Side-chain changes in a minibinder against dynein axonemal heavy chain 6-like

Target sequence: MDINAERPKVRLLLDEVQVSIDELQNQAFQYKSFQKNFKVEVTKYEALEELSAEVKLKQLLWDSLEEWDALQAGWMECKFEELDPETLSAQVNKYAKCVNQLEKGLPPNSVVPRLKEHVEGMREKV

Starting binder sequence: SDEREAELVFKLKVRALKFILDNIDNGNFDYADDIRDIVKDALKSHGADEDVEEILLFIIERLLQ

This is the structural model for those sequences.
């Protein structure tokens, strides 16, 4: 998969899925309100909530890919003496935590390893 | 009943969205036939009326556009 070429299609599709999830969550909210008013067992909608969480993680993944590319480009334009080691280390650690979150929260996919390789490669240089 | 049909439509929408998400990172954007198969199997399992099946397939296909 060419991440840069497919990014617009992925973003559009994630947006459309999010709209559909919002509609389903509104329906679930109305059903729950009815169940509460009639004092019956309230449906949990666990599959929908898991889906919502997964969409948020996929949005984070594709956001992080774009943000990392911008950071790396900025680092390549700086002179070595202009790079602040503490700031650089903090930025790398932020995305290392992000990779861990994505690995734990997402099903196996082909994109998280690409972000992980980039972040770990930079961590070894710092 | 209408309540049973609404619950089925809700569940099928969730399943279709999950299938789309599972394929999005692989660059696979051509899953219309797979979604139709999922909906068809679910309708067959519930013994849904032909009109309900047609409506559900129309809704699922719209999510793929």
């Amino acid at each position: 998969m060419d991440i840069n070429a497919e990014r617009p299609k992925v973003r559009l599709l994630l947006d459309e899925v999010q709209v559909s999830i919002d509609e389903l969550q509104n329906q679930a909210f109305q059903y729950k309100s009815f169940q509460k008013n009639f004092k019956v067992e309230v449906t949990k909608y666990e599959a929908l909530e898991e889906l919502s969480a997964e969409v948020k993680l996929k949005q984070l993944l594709w956001d992080s890919l774009e943000e990392w590319d911008a950071l790396q480009a900025g680092w390549m334009e700086c002179k070595f003496e202009e790079l602040d080691p503490e700031t650089l280390s903090a930025q790398v650690n932020k995305y290392a935590k992000c990779v861990n979150q994505l690995e734990k929260g997402l099903p196996p996919n082909s994109v998280v390893p690409r972000l992980k390789e980039h972040v770990e490669g930079m961590r070894e240089k710092v | 009943s209408d309540e049973r049909e609404a619950e089925l439509v809700f569940k099928l929408k969730v399943r279709a969205l999950k299938f789309i998400l599972d394929n999005i990172d692989n660059g696979n954007f051509d899953y219309a036939d797979d979604i139709r198969d999922i909906v068809k199997d679910a309708l067959k399992s519930h013994g849904a009326d032909e009109d309900v099946e047609e409506i559900l397939l129309f809704i699922i296909e719209r999510l793929l556009q």

The target is dynein axonemal heavy chain 6-like from Bilateria, possibly a single domain of it, and the binder has 65 residues. The site is mostly helical. Its hydrophobic surface includes target V10, L13, L14, V17, L24, Y45, A47, L48 and L51, alongside the charged E50, E54 and K58 and a loop carrying N109 and S110. All structures are models, and every effect on binding is a computed estimate that has not been tested experimentally.

The starting binder engages mainly through its first helix. Binder F10 and V14 lie against the region around target Y45 and L48, binder L17 and L21 meet target V17 and L51, and binder I24 and the loop residue F29 cover target V10 and L13. Binder K18 and D25 form salt bridges with target E54 and K58, respectively. Each variant is made from and compared with the current lead, initially this design.

The first variant combines F10L with L64I, and predicted affinity increases. The smaller binder L10 keeps target Y45 but trades L24 and L48 for Q27, A28 and Y31. Nearby, binder E7 gains hydrogen bonds to target Q35 and T43, and binder K11 reaches target Y45. Binder position 64, near the C-terminus, has no stable contact in either form. The gain may come from this rearrangement along the first helix, although neither change is isolated. Both are carried forward.

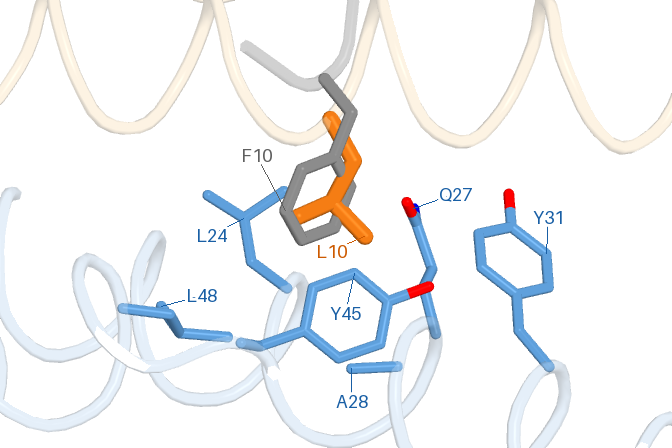
Binder F10L beside target L24, Y31, Y45 and L48, with the old side chain in gray, the new one in orange and target residues in blue. The close-ups each come from a single predicted structure, whose polar contacts are dashed; only those that persist from model to model count as bonds in the text.

L21F with F29Y scores far below the current lead. In the first helix, the bulkier binder F21 reaches target L14 and E54 but leaves V17, and neighboring binder L17 loses target V17 and L51. In the loop, binder F29 covers target E6, K9, V10 and L13, whereas tyrosine retains only L13. Crowding by the new ring and a hydroxyl on a largely nonpolar patch are both plausible causes.

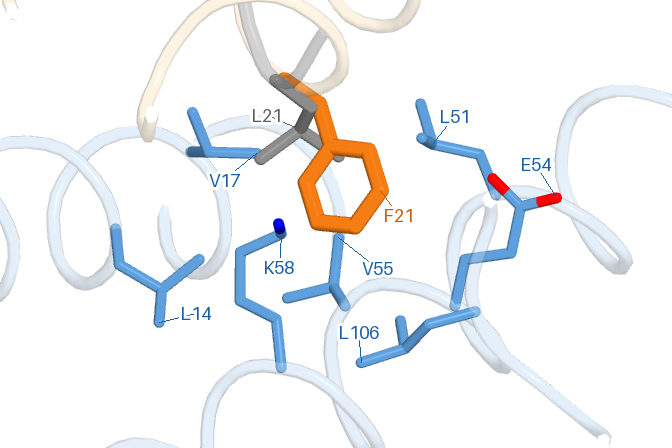
Binder L21F among target L14, V17, L51, E54, V55 and K58.

With V14F and F29D, predicted affinity decreases sharply. The binder cannot be placed reliably, so its new contacts are unknown. In the current lead, binder V14 fits against target A47 and L48, where phenylalanine may be too large. Aspartate at binder position 29 would remove the ring that covers target V10 and L13 and could bring a negative charge near target E6.

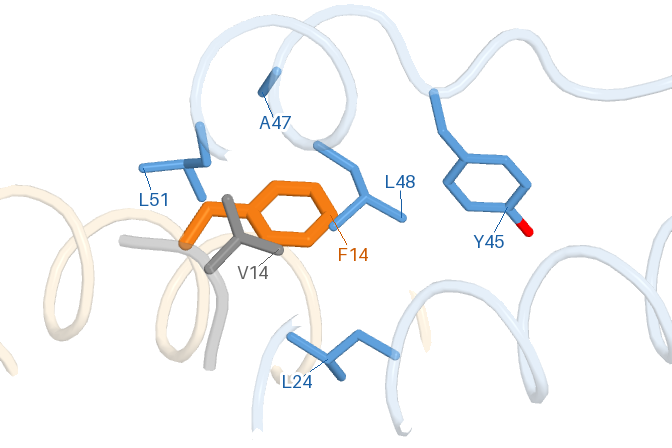
Binder V14F with target Y45, A47, L48 and L51.

A variant carrying L17T, K18R and G27A underperforms by a wide margin in silico. Binder T17 keeps target L51 but exchanges V17 and S20 for I21. Binder R18 preserves the lysine's contact with target L51 and its salt bridge to E54, while binder A27 loses the glycine's faint contact with target M1. A shorter, more polar side chain at position 17 probably covers the hydrophobic surface less well, though the other changes may contribute.

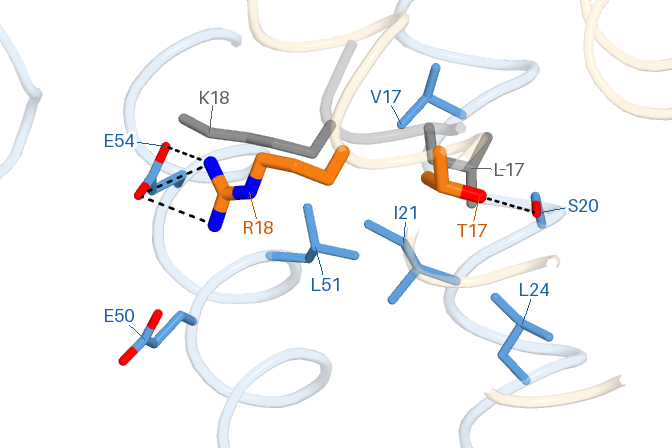
Binder L17T and K18R facing target V17, S20, I21, L51 and E54.

The combination of D22R, D49E and R62F is predicted to be helpful. Binder D22 sits near the like-charged target E54, and arginine turns that pairing into a salt bridge, while binder K18 loses its own bridge to E54. On the binder's third helix, R62 gives up a salt bridge with target E23, and the new phenylalanine rests on target L13, E16 and V17. Binder position 49 stays out of contact. Better charge matching and added nonpolar burial could each explain the gain. All three changes enter the current lead.

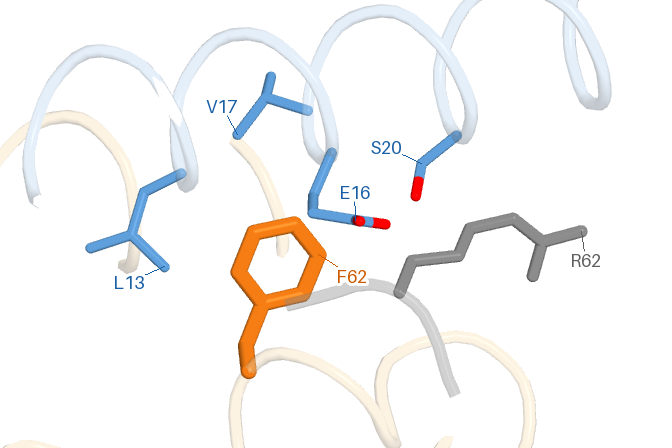
Binder R62F near target L13, E16, V17 and S20, with the old binder superimposed on the new pose.

A6F, D25Q and G27L together are predicted to be very harmful, and the model finds no dependable binding arrangement. In the current lead, binder A6 and G27 only graze target Y31 and M1, respectively, while binder D25 forms a salt bridge with target K58. Neutral glutamine cannot keep that charge pair, and leucine may strain a loop built around glycine, but these effects cannot be separated.

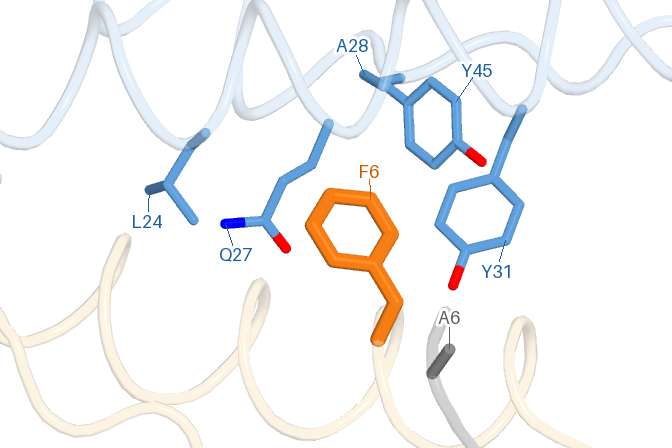
Binder A6F with target L24, Q27, A28, Y31 and Y45.

Pairing L10M with L17E causes a large decrease in predicted affinity and leaves the binder's position uncertain. Methionine preserves the nonpolar character of binder L10, which lies by target Y31 and Y45. Glutamate is the stronger suspect, because it puts a charge where binder L17 meets target S20 and L51, and burying an unpaired carboxylate is generally costly.

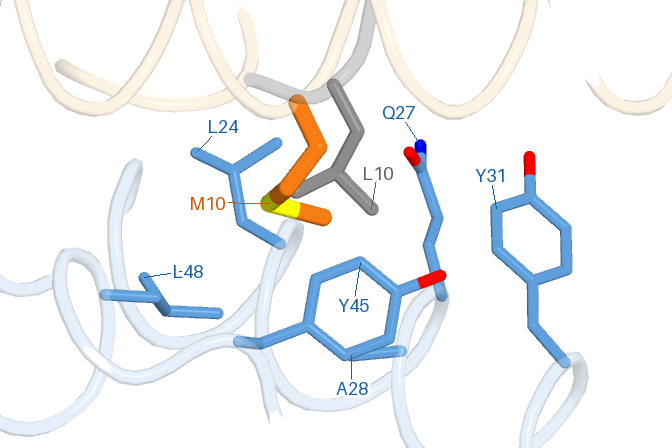
Binder L10M near target Q27, A28, Y31 and Y45, with the variant superimposed on the earlier design's pose.

L10F with L21A outperforms the current lead in silico and replaces it. Binder F10 returns to target L24, Y45 and L48, and binder E7 loses its hydrogen bonds. Where binder L21 presses against target E54 and K58, alanine only brushes V17, V55 and K58. Meanwhile, binder V14 gains target L51, binder D25 hydrogen-bonds to target W62, and binder N26 meets target N109. Since the opposite change at position 10 also accompanies a gain, phenylalanine is not clearly superior to leucine. The smaller residue at 21 may let neighboring side chains settle onto the target.

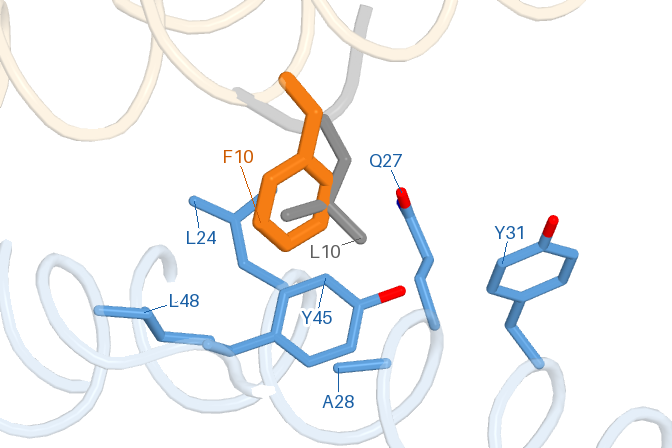
Binder L10F among target L24, Y31, Y45 and L48.

The variant with I24V, N26D and D34A scores far below the new lead. Binder V24 retains target V10 and L13 and adds L14, and position 34 on the binder's second helix has no stable contact before or after. Binder D26, however, loses the asparagine's contact with target N109 and its hydrogen bond to the S110 backbone, and merely skims M1. That loss may account for part of the decline, as may the separation of binder F58 from target L24.

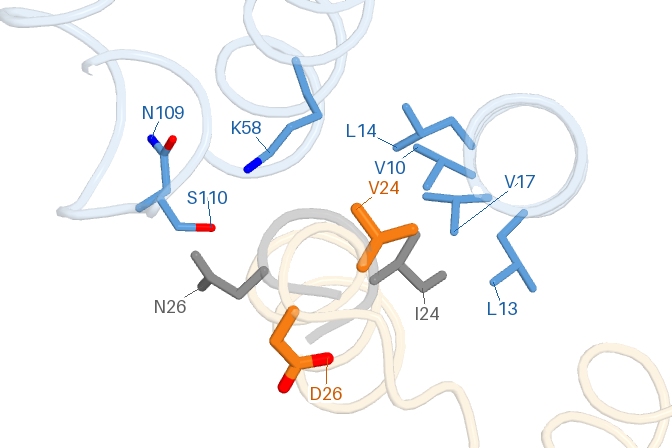
Binder I24V and N26D with target V10, L13, L14, N109 and S110.

Predicted affinity decreases steeply with R22K, E61Q and F62Y. Although still positive, binder K22 keeps neither the arginine's salt bridge to target E54 nor its contact with P107. Binder Y62 hydrogen-bonds to target S20 and the E16 backbone but no longer covers L13, and binder position 61 remains peripheral. The new hydrogen bonds apparently do not make up for the lost charge pair and nonpolar contact.

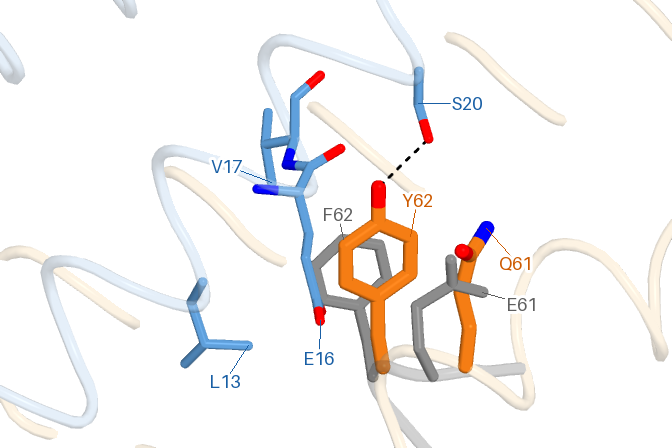
Binder F62Y and E61Q beside target L13, E16, V17 and S20.

Introducing F10K, K18V and D25E is predicted to be strongly harmful, with no trustworthy model of the complex. Lysine at binder position 10 would bring a charge to the hydrophobic patch of target L24, Y45 and L48. Valine cannot form the salt bridge that binder K18 now makes with target E50. Glutamate at binder position 25 keeps the charge that pairs with target K58, making it chemically the mildest change.

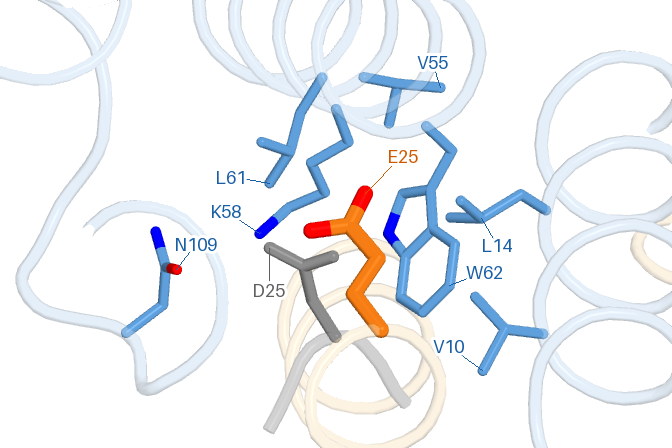
Binder D25E near target K58, W62 and N109, with the variant overlaid on the earlier design's pose.

The set F10R, V14I and F29Y greatly underperforms in silico, and the binder's placement is again unresolved. Arginine, like lysine, would put a charge against target L24 and L48. Isoleucine adds bulk where binder V14 meets target A47, L48 and L51, and tyrosine adds a hydroxyl to the ring covering target V10 and L13. Any of these could contribute.

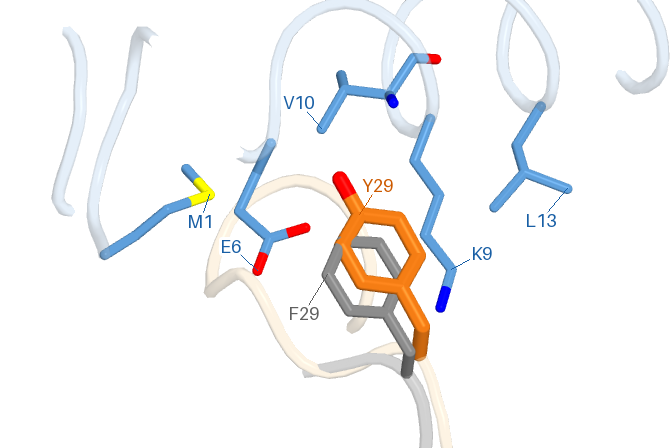
Binder F29Y by target E6, K9, V10 and L13, with the variant placed on the earlier design's pose.

E3R with I20V scores far below the current lead. Near the binder's N-terminus, R3 makes a glancing contact with target Y31 that glutamate lacks, and binder position 20 only grazes target V17 with either side chain. Elsewhere, binder V14, R22 and N26 lose contacts with target L51, P107 and N109, respectively. The contacts at the changed positions do not explain so large a drop.

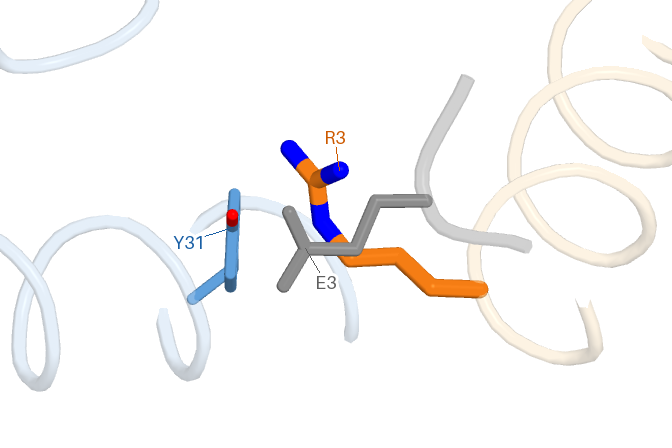
Binder E3R with target Y31.

For L8T combined with N28D, predicted affinity decreases greatly. Neither binder position, one in the first helix and one in the following loop, holds a stable target contact before or after. Binder N26 loses its interactions with target N109 and S110, and binder F58 leaves target L24. An indirect effect on helix stability or loop shape is possible, but the cause is unclear.

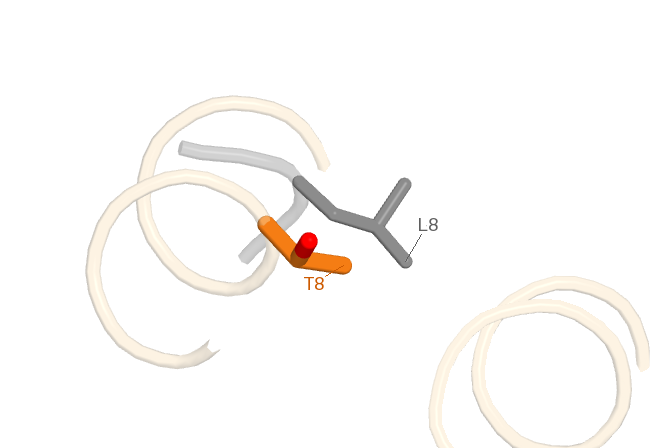
Binder L8T, with no target residue near enough to be drawn.

Together, I24A, D25E and N26D are predicted to be harmful. Binder A24 keeps target L13 but loses V10. Binder E25 preserves the salt bridge to target K58 and the hydrogen bond to W62, while binder D26 hydrogen-bonds to target S110 but leaves N109. Binder F58 also parts from target S20 and L24. With the main polar links at position 25 intact, reduced packing is a reasonable explanation.

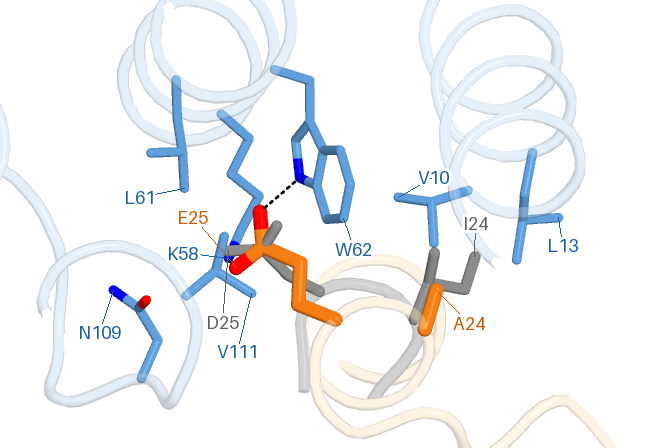
Binder D25E and I24A with target V10, L13, K58 and W62.

A variant with N26D, G27P and L43R underperforms the current lead in silico. Binder P27 sits more firmly on target M1 than glycine does, but binder D26 loses target N109 and S110, and binder F29 loses target E6 and K9. Position 43 on the binder's second helix stays out of contact. The altered loop appears to give up more than it gains.

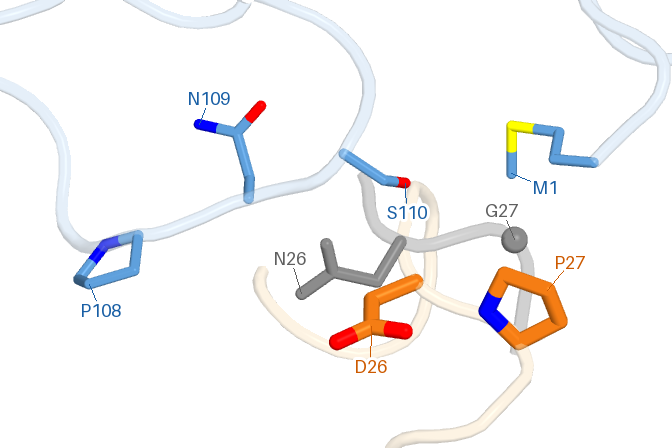
Binder N26D and G27P near target M1, P108, N109 and S110.

The best design overall is the lead produced by L10F and L21A. It scores far above the starting binder, and its interface is modeled with confidence. It differs from the start by L21A, D22R, D49E, R62F and L64I, with position 10 restored to phenylalanine.

Final binder sequence: SDEREAELVFKLKVRALKFIARNIDNGNFDYADDIRDIVKDALKSHGAEEDVEEILLFIIEFLIQ

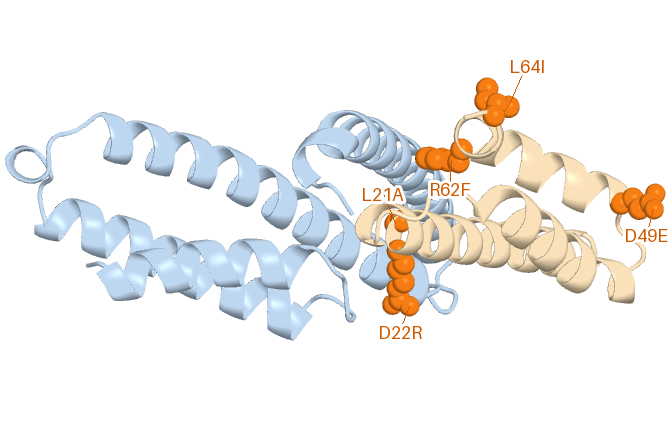
The whole final complex, with the target in pale blue, the binder in pale orange and side chains that differ from the start as orange spheres.

Because every variant carries several changes, preferences at single positions are inferences. The predictions favor a hydrophobic face along the binder's first helix and the adjoining loop. This means phenylalanine or leucine at 10 against target Y45, valine at 14 against target A47 and L48, leucine at 17 against target L51, and isoleucine at 24 with phenylalanine at 29 over target V10 and L13. Alanine suffices at binder position 21, at least alongside F10. On the third helix, binder F58 and F62 extend the nonpolar surface across target L24, V17 and L13.

Around this face, the predictions favor matched polar partners: binder K18 with target E50, binder R22 with target E54, binder D25 with target K58 and W62, and a neutral binder N26 with the target loop at N109 and S110. They disfavor variants that put a charge at binder position 10, 17, 26 or 29, add bulk at 14 or 21, shorten 17, 20 or 24, replace G27, or use tyrosine at 29 or 62. Conservative changes and those outside the interface also call for caution, since both occur in variants with large predicted losses.